The starting design is a 78-residue minibinder with three helices, modelled against the divalent-cation tolerance protein CutA from Tepidimonas.

Target sequence: MASDLIAVMTTLPDEASAQALAEHLVHHRWAACVQWHAIDSVYEWHGRLQCDREWRLLAKCRRADWTAVCDAIRAQHPYELPAIWCSPIETSEAYGDWVKQQTERPEAS

Starting binder: SWKVEYARALRRLAEIIEIIRNNPNLSREERRALMRRLRRAYMLIEELRDSGKVDKDVADAIMDVILALIDYLEKKDQ

Helix 2 of the binder lies across the target's strand residues Y43, W45, D52 and E54 and reaches its loop from H77 to L81. Helix 1 meets that loop around target E80, while helix 3 rests against target W45.

All structures and binding effects here are model predictions, not experimental results. Each step makes one or more replacements in the binder and is compared with the best design so far.

## Step 1: Arginines along helix 2

What follows from R32->H + R36->M + R39->K? All three arginines form salt bridges with target D52. R32 and R36 also hydrogen-bond to the target's backbone, and R39 to its Y43 and Q50.

The result is a predicted gain, and all three are kept. H32 hydrogen-bonds to target D52, M36 lies against target Y43, D52, E54 and Y79, and K39 bonds to target Y43. Less crowding of positive charge around one aspartate may help, though no single replacement can take the credit.

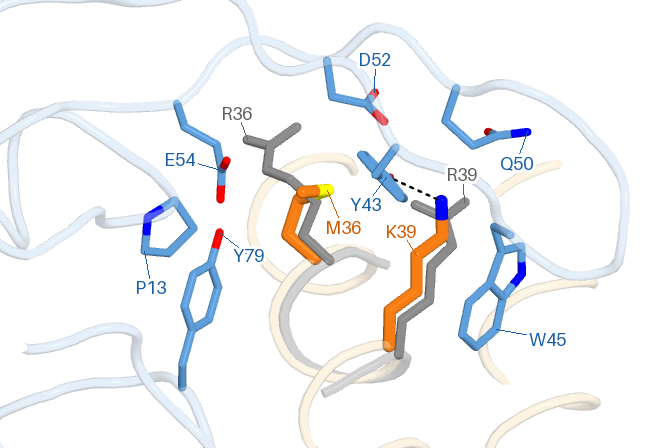
R36->M + R39->K near target Y43, D52 and Y79, with old side chains in gray, new ones in orange and target residues in blue. Only one of the repeated predictions is pictured each time, with dashes for its possible hydrogen bonds; some don't hold up in repeat predictions, and the text doesn't count them.

## Step 2: A ring at position 36

Binder M36 sits among target Y43, D52, E54 and Y79. How does M36->H compare?

Predicted binding is about the same, so methionine stays. Histidine touches the same residues and adds a hydrogen bond to target D52, while binder H32 stops packing there. The two effects may cancel.

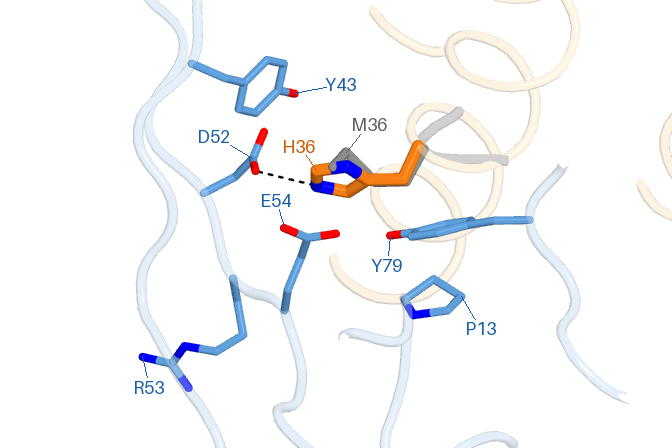
M36->H among target Y43, D52, E54 and Y79.

## Step 3: An amide on helix 3

What does L67->Q do, given that the leucine now leans on target H46?

It is computed to be favorable and is carried forward. Glutamine hydrogen-bonds to that histidine, which suggests that a polar partner suits its ring nitrogens better than a purely hydrocarbon one.

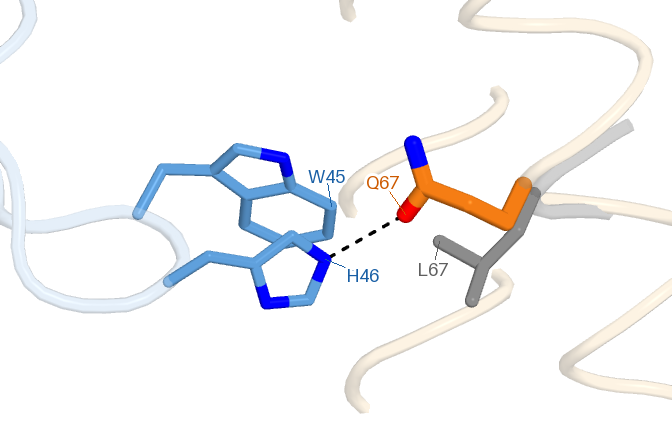
L67->Q beside target W45 and H46.

## Step 4: Both flanks of the interface

How does the design respond to R8->W + R12->N + Y42->V + I70->V? The arginines bond to the target's backbone, R8 at R74 and R12 at H77 and P78, and R12 pairs with target E80. Binder Y42 and I70 both touch target W45.

The predicted loss is large, and the set is dropped. The variant has no reliable placement on the target. Removing polar anchors on one flank while shrinking side chains on the other may be the cause.

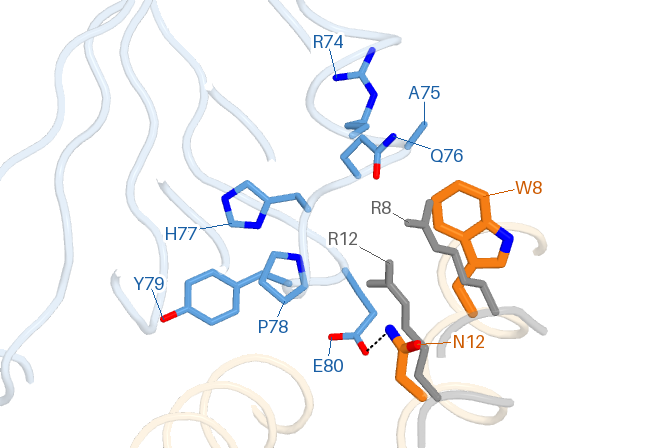
R12->N + R8->W near the target stretch from R74 to E80.

## Step 5: Charge at the margins

Binder E5 only grazes target E80, and M35 and D50 have no lasting partner. What comes of E5->R + M35->R + D50->N?

Together they bring a predicted gain and join the best design so far. The new residues make little or no contact. Elsewhere, binder K39 gains bonds to target Q50 and D52, and M43 takes over from I70 against target W45. A more positive binder plausibly complements this acidic site.

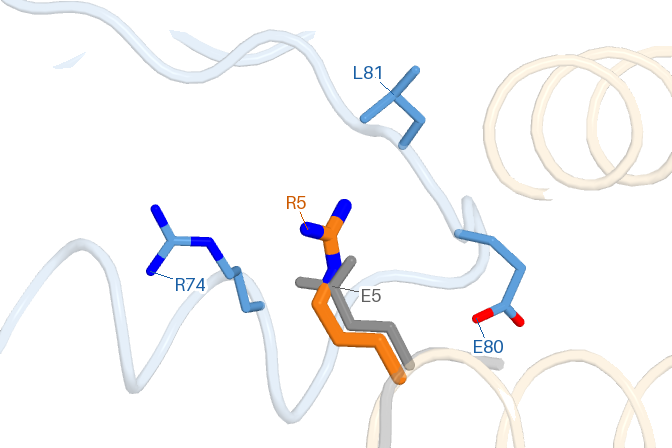
E5->R near target R74, E80 and L81.

## Step 6: Methionine at position 37

Binder R37 lies along target P78 and Y79. What happens with R37->M?

This is computed to be strongly unfavorable, so arginine remains. Methionine preserves the packing, although binder K39 loses its bond to target Q50. The contacts hardly explain so large a change; the missing positive charge may matter.

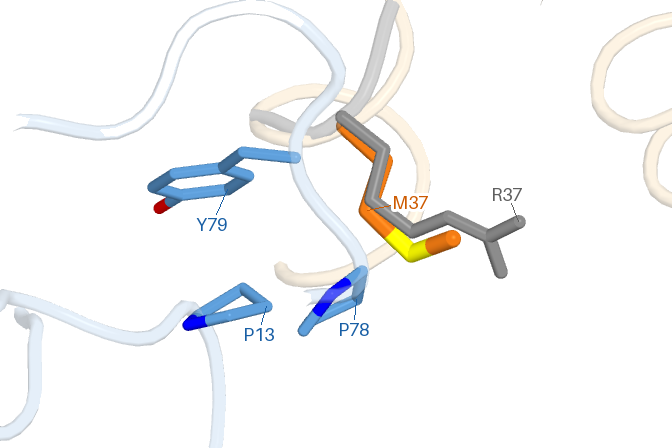
R37->M beside target P13, P78 and Y79.

## Step 7: Positions 36, 40 and 67

What is the effect of M36->R + R40->Y + Q67->L? M36 sits by target Y43 and Y79, R40 touches target Y79 and bonds to the L81 backbone, and Q67 bonds to target H46.

A predicted loss follows, and none is kept. R36 forms salt bridges with target D52 and E54, but binder K39 loses its own to D52. The hydrogen bonds from positions 40 and 67 also vanish. Step 3 suggests that the leucine accounts for part of the cost.

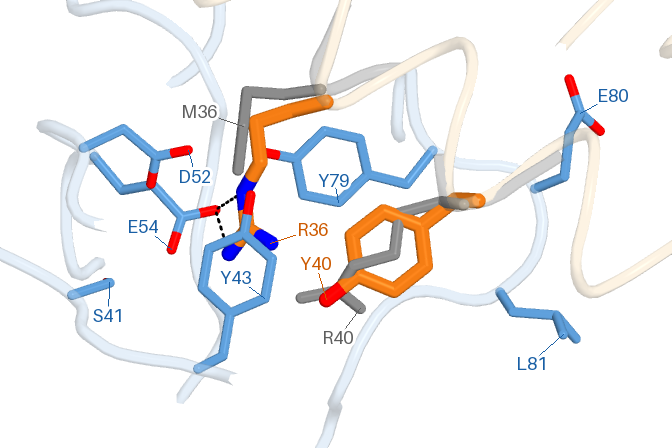
M36->R + R40->Y near target D52, E54, Y79 and L81.

## Step 8: Three original residues and a glutamine

Binder H32 touches target D52 and bonds to the R53 backbone, while M36, R40 and Q67 sit as before. How does H32->R + M36->R + R40->Q + Q67->L fare?

It is computed to be unfavorable and is set aside. Q40 retains the bond to target L81, yet binder K39 again loses its salt bridge and L67 merely touches target H46. The replacements shared with step 7, at 36 and 67, are reasonable suspects.

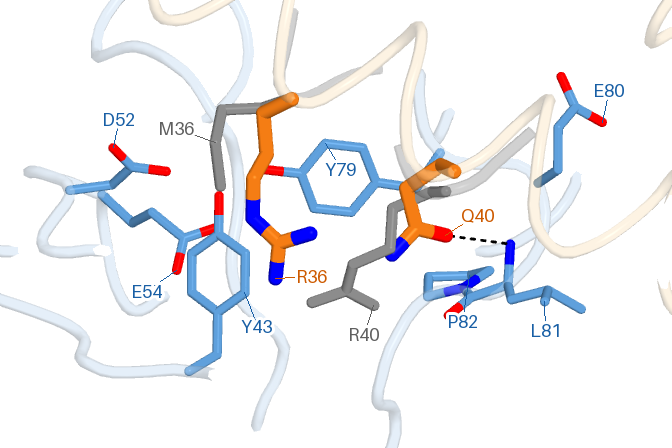
M36->R + R40->Q near target Y43, E54, Y79 and L81.

## Step 9: An aromatic at position 8

What does R8->Y change, where arginine bonds to the backbone of target R74 and pairs with target E80?

It produces a large predicted loss, and R8 stays. Tyrosine rests against E80 without pairing its charge, binder R12 loses its salt bridge there too, and binder K39 and R40 lose hydrogen bonds. R8 probably helps seat the wider interface.

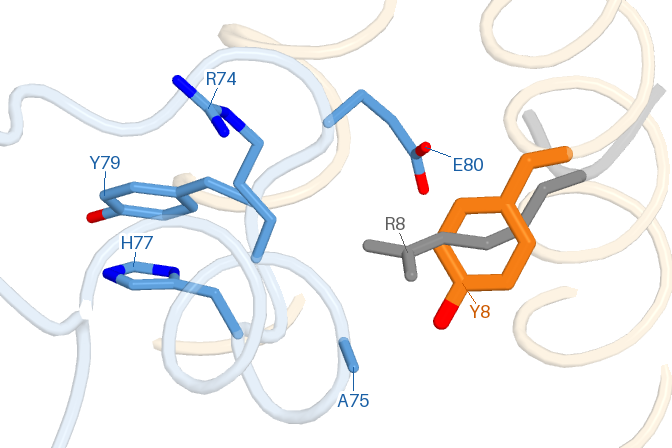
R8->Y near target R74 and E80.

## Step 10: The later turns of helix 2

Binder K39 bonds to target Y43, Q50 and D52, Y42 covers target W45 and H46, and L44 touches target E80. Where does K39->Y + Y42->K + L44->R lead?

The combination is computed to be highly unfavorable and is discarded. No dependable bound arrangement emerges. Losing both the lysine's polar network and the aromatic cover over target W45 is a possible reason.

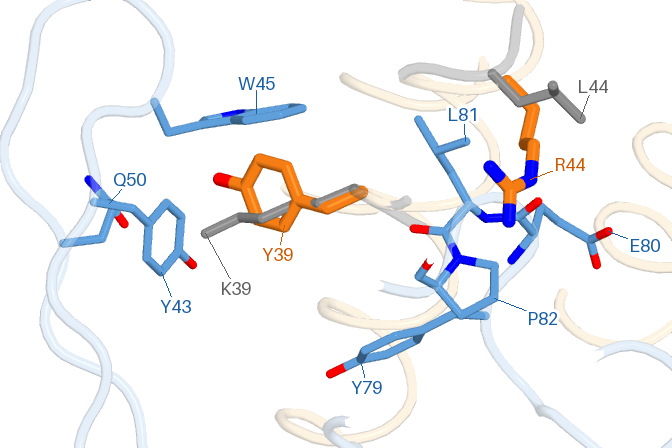
K39->Y + L44->R, with the variant laid onto the earlier design's pose, near target Y43, W45, Q50 and E80.

## Step 11: Facing the acidic residues

What about A9->M + R12->V + H32->N + M36->E? A9 and R12 meet target E80, while H32 and M36 lie against target D52.

Predicted binding falls sharply, leaving the best design so far unchanged. The variant cannot be positioned with confidence. Valine cannot form a salt bridge, and glutamate may be repelled by target D52 and E54, but these effects are not separated.

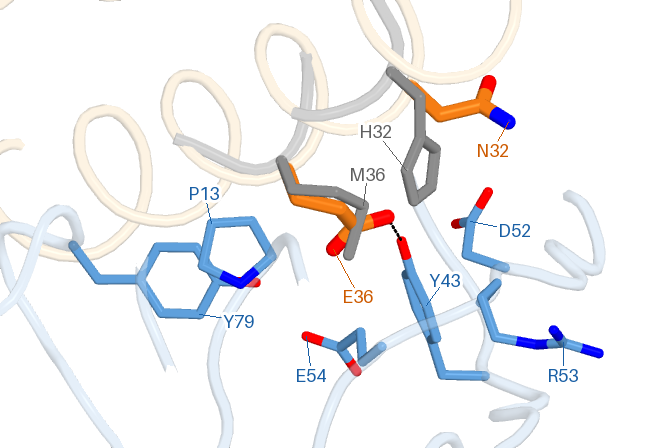
M36->E + H32->N near target D52, R53 and E54.

## Step 12: Near the binder's end

Binder K75 has no regular contact with the target. Does K75->S matter?

The prediction is essentially unchanged, and lysine is retained. Serine finds no partner either, so this charge may be too remote to count.

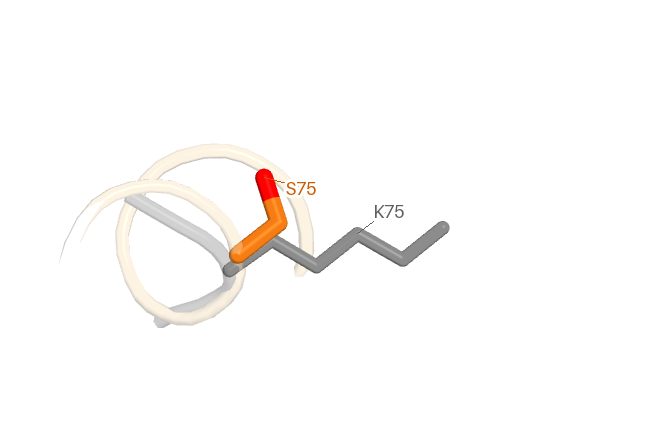
K75->S, with no target residue close enough to draw.

## Step 13: Inside and outside the interface

How does I17->R + A33->T + R40->H + D60->N turn out? A33 touches target P13 and D14, and R40 meets target Y79 and the L81 backbone. I17 and D60 lack stable target contacts.

This is a predicted gain, and all four go forward. T33 adds a hydrogen bond to target D14, H40 preserves the arginine's contacts, and binder I70 returns to target W45. R17 and N60 remain unengaged. The new hydroxyl bond may contribute, although it is never tested alone.

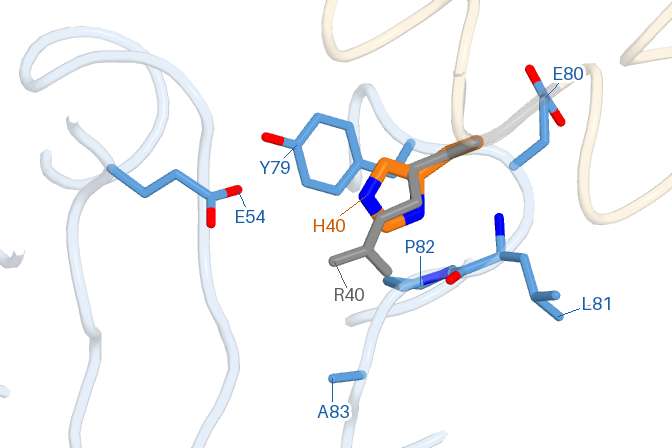
R40->H beside target Y79, E80 and L81.

## Step 14: Alanine at position 21

Binder R21 makes no sustained contact with the target. What should we expect from R21->A?

The predicted loss is large, so R21 is kept. Alanine makes no contact either, but binder R5 and R8 lose their bonds to the target's backbone. An indirect effect on charge or on the seating of helix 1 is possible; local contacts offer no explanation.

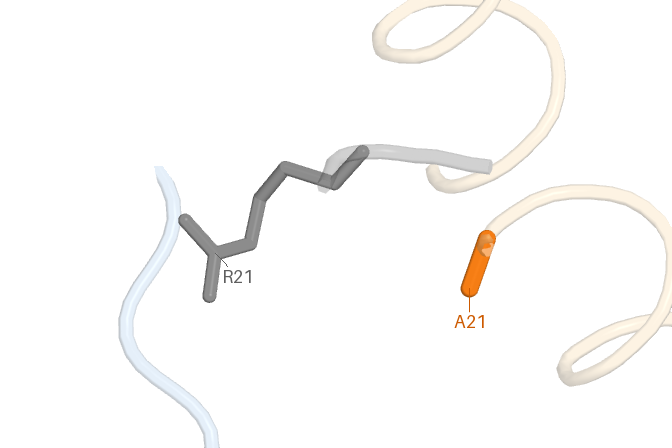
R21->A, with the old binder laid onto the new pose and no target residue near enough to draw.

## Step 15: Near the binder's beginning

And V4->E, at another position without a steady target partner?

The computed effect is neutral, and valine stays. Glutamate also remains clear of the target, which may be why its negative charge is tolerated.

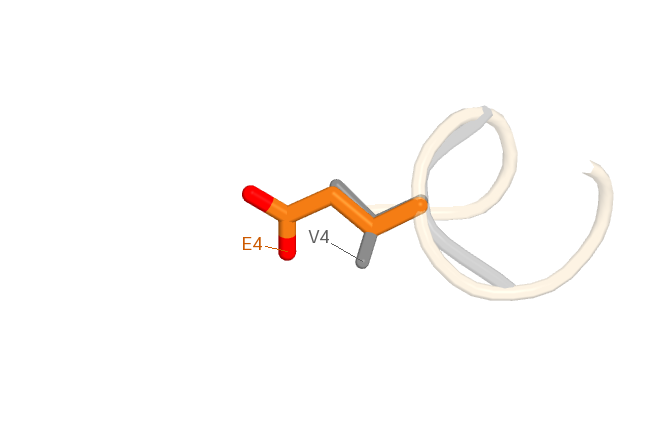
V4->E, with no target residue within drawing range.

## Step 16: Three basic residues

Binder R8 holds target E80 and the backbone of R74 and A75, R35 brushes target D52, and K39 bonds to target Y43 and Q50. What results from R8->V + R35->A + K39->R?

The set is computed to be strongly unfavorable and is not adopted. Its placement is too uncertain for contacts to be read. Step 9 points to the removal of R8 as a likely contributor.

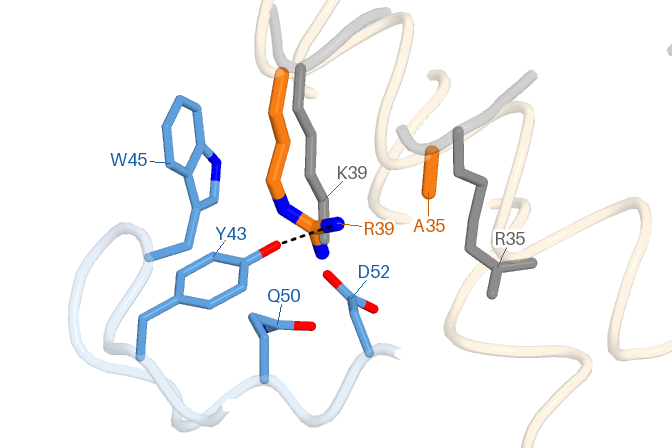
K39->R + R35->A near target Y43, W45, Q50 and D52.

## Step 17: Helices 1 and 3

What does R5->L + K56->P + K75->S do? R5 bonds to the backbone of target E80, while neither lysine engages the target.

Predicted binding holds roughly level, and the replacements are not kept. L5 settles against target R74, perhaps offsetting the lost bond, and P56 and S75 stay out of the interface.

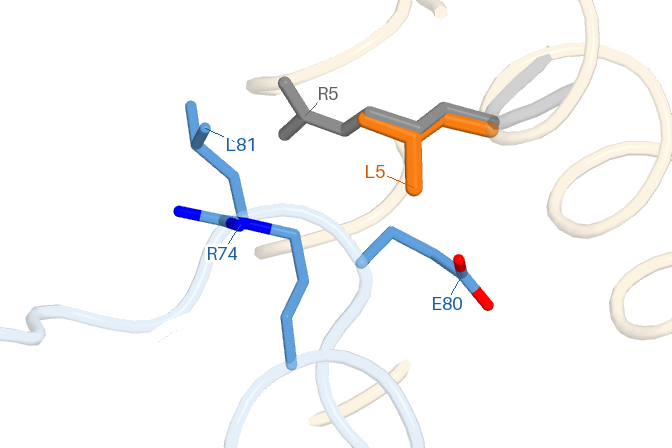
R5->L near target R74, E80 and L81.

## Step 18: Three packing positions

Binder A9 touches target E80, M36 nestles between target residues including Y43 and Y79, and M43 lies on target W45 and L81. How does A9->L + M36->V + M43->R perform?

It gives a large predicted loss and is dropped, with no trustworthy model of the complex. Leucine may crowd its site, valine may fall short, or arginine may disturb nonpolar packing.

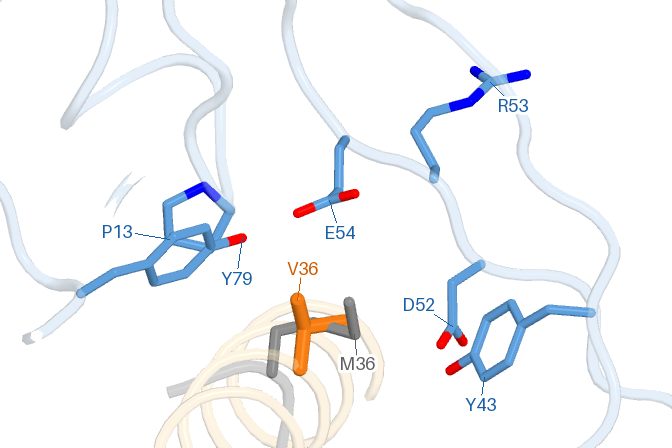
M36->V among target Y43, D52, E54 and Y79.

## Step 19: Positions 37, 44 and 67

What happens with R37->D + L44->F + Q67->R? R37 rests on target P78 and Y79, L44 touches target E80, and Q67 bonds to target W45 and H46.

The change is computed to be very unfavorable, and none of it is retained. D37 touches target Y79 and bonds to the E80 backbone, F44 skims target L81, and R67 still bonds to target H46. Binder R5 and R8 lose their backbone bonds. As in step 6, removing positive charge at 37 may be costly.

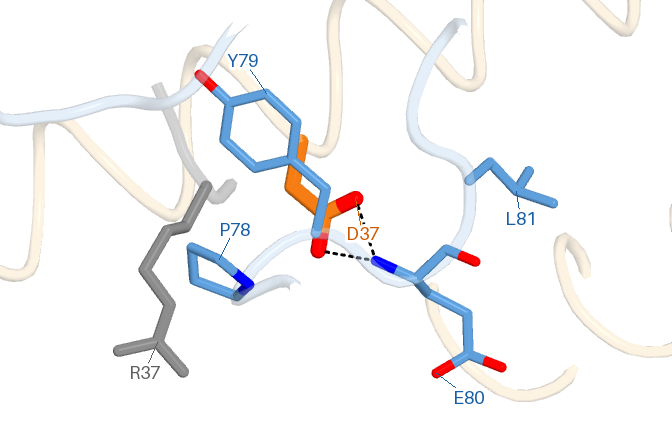
R37->D beside target P78, Y79 and E80.

## The resulting design

The best design overall comes from step 13 and carries the replacements of steps 1, 3, 5 and 13. It shows a large predicted gain over the start, with a confidently modelled interface.

Final binder: SWKVRYARALRRLAEIREIIRNNPNLSREERHTLRMRLKHAYMLIEELRNSGKVDKDVANAIMDVIQALIDYLEKKDQ

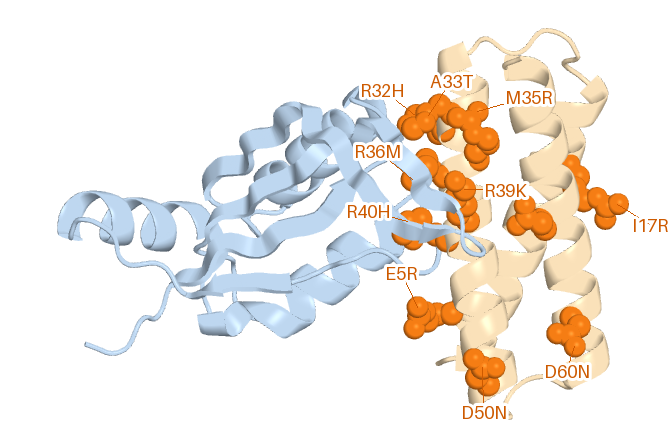
The whole final complex, with the target in pale blue, the binder in pale orange and side chains that differ from the start as orange spheres.

## What this target wants

On helix 1, the predictions favor arginines at 8 and 12, which pair with target E80 and bond to nearby backbone. The evidence is most direct for R8. On helix 2, they favor methionine or histidine at 36, against target Y43 and Y79, and arginine at 37, along target P78 and Y79.

Hydrogen-bonding side chains surround this center in the best model. Binder H32 and H40 reach the target's backbone, T33 meets target D14, and K39 meets target Y43 and Q50, though each arrives as part of a group. Binder Y42, M43 and I70 give target W45 aromatic and nonpolar cover, and glutamine is preferred to leucine at 67, beside target H46.

The predictions argue against removing binder R8, R37 or even the non-contacting R21. Less directly, they disfavor arginine, glutamate or valine at 36, and stripping the cover from target W45. Positive charge appears useful at particular positions, while binder positions 4 and 75 tolerate the charge changes tried.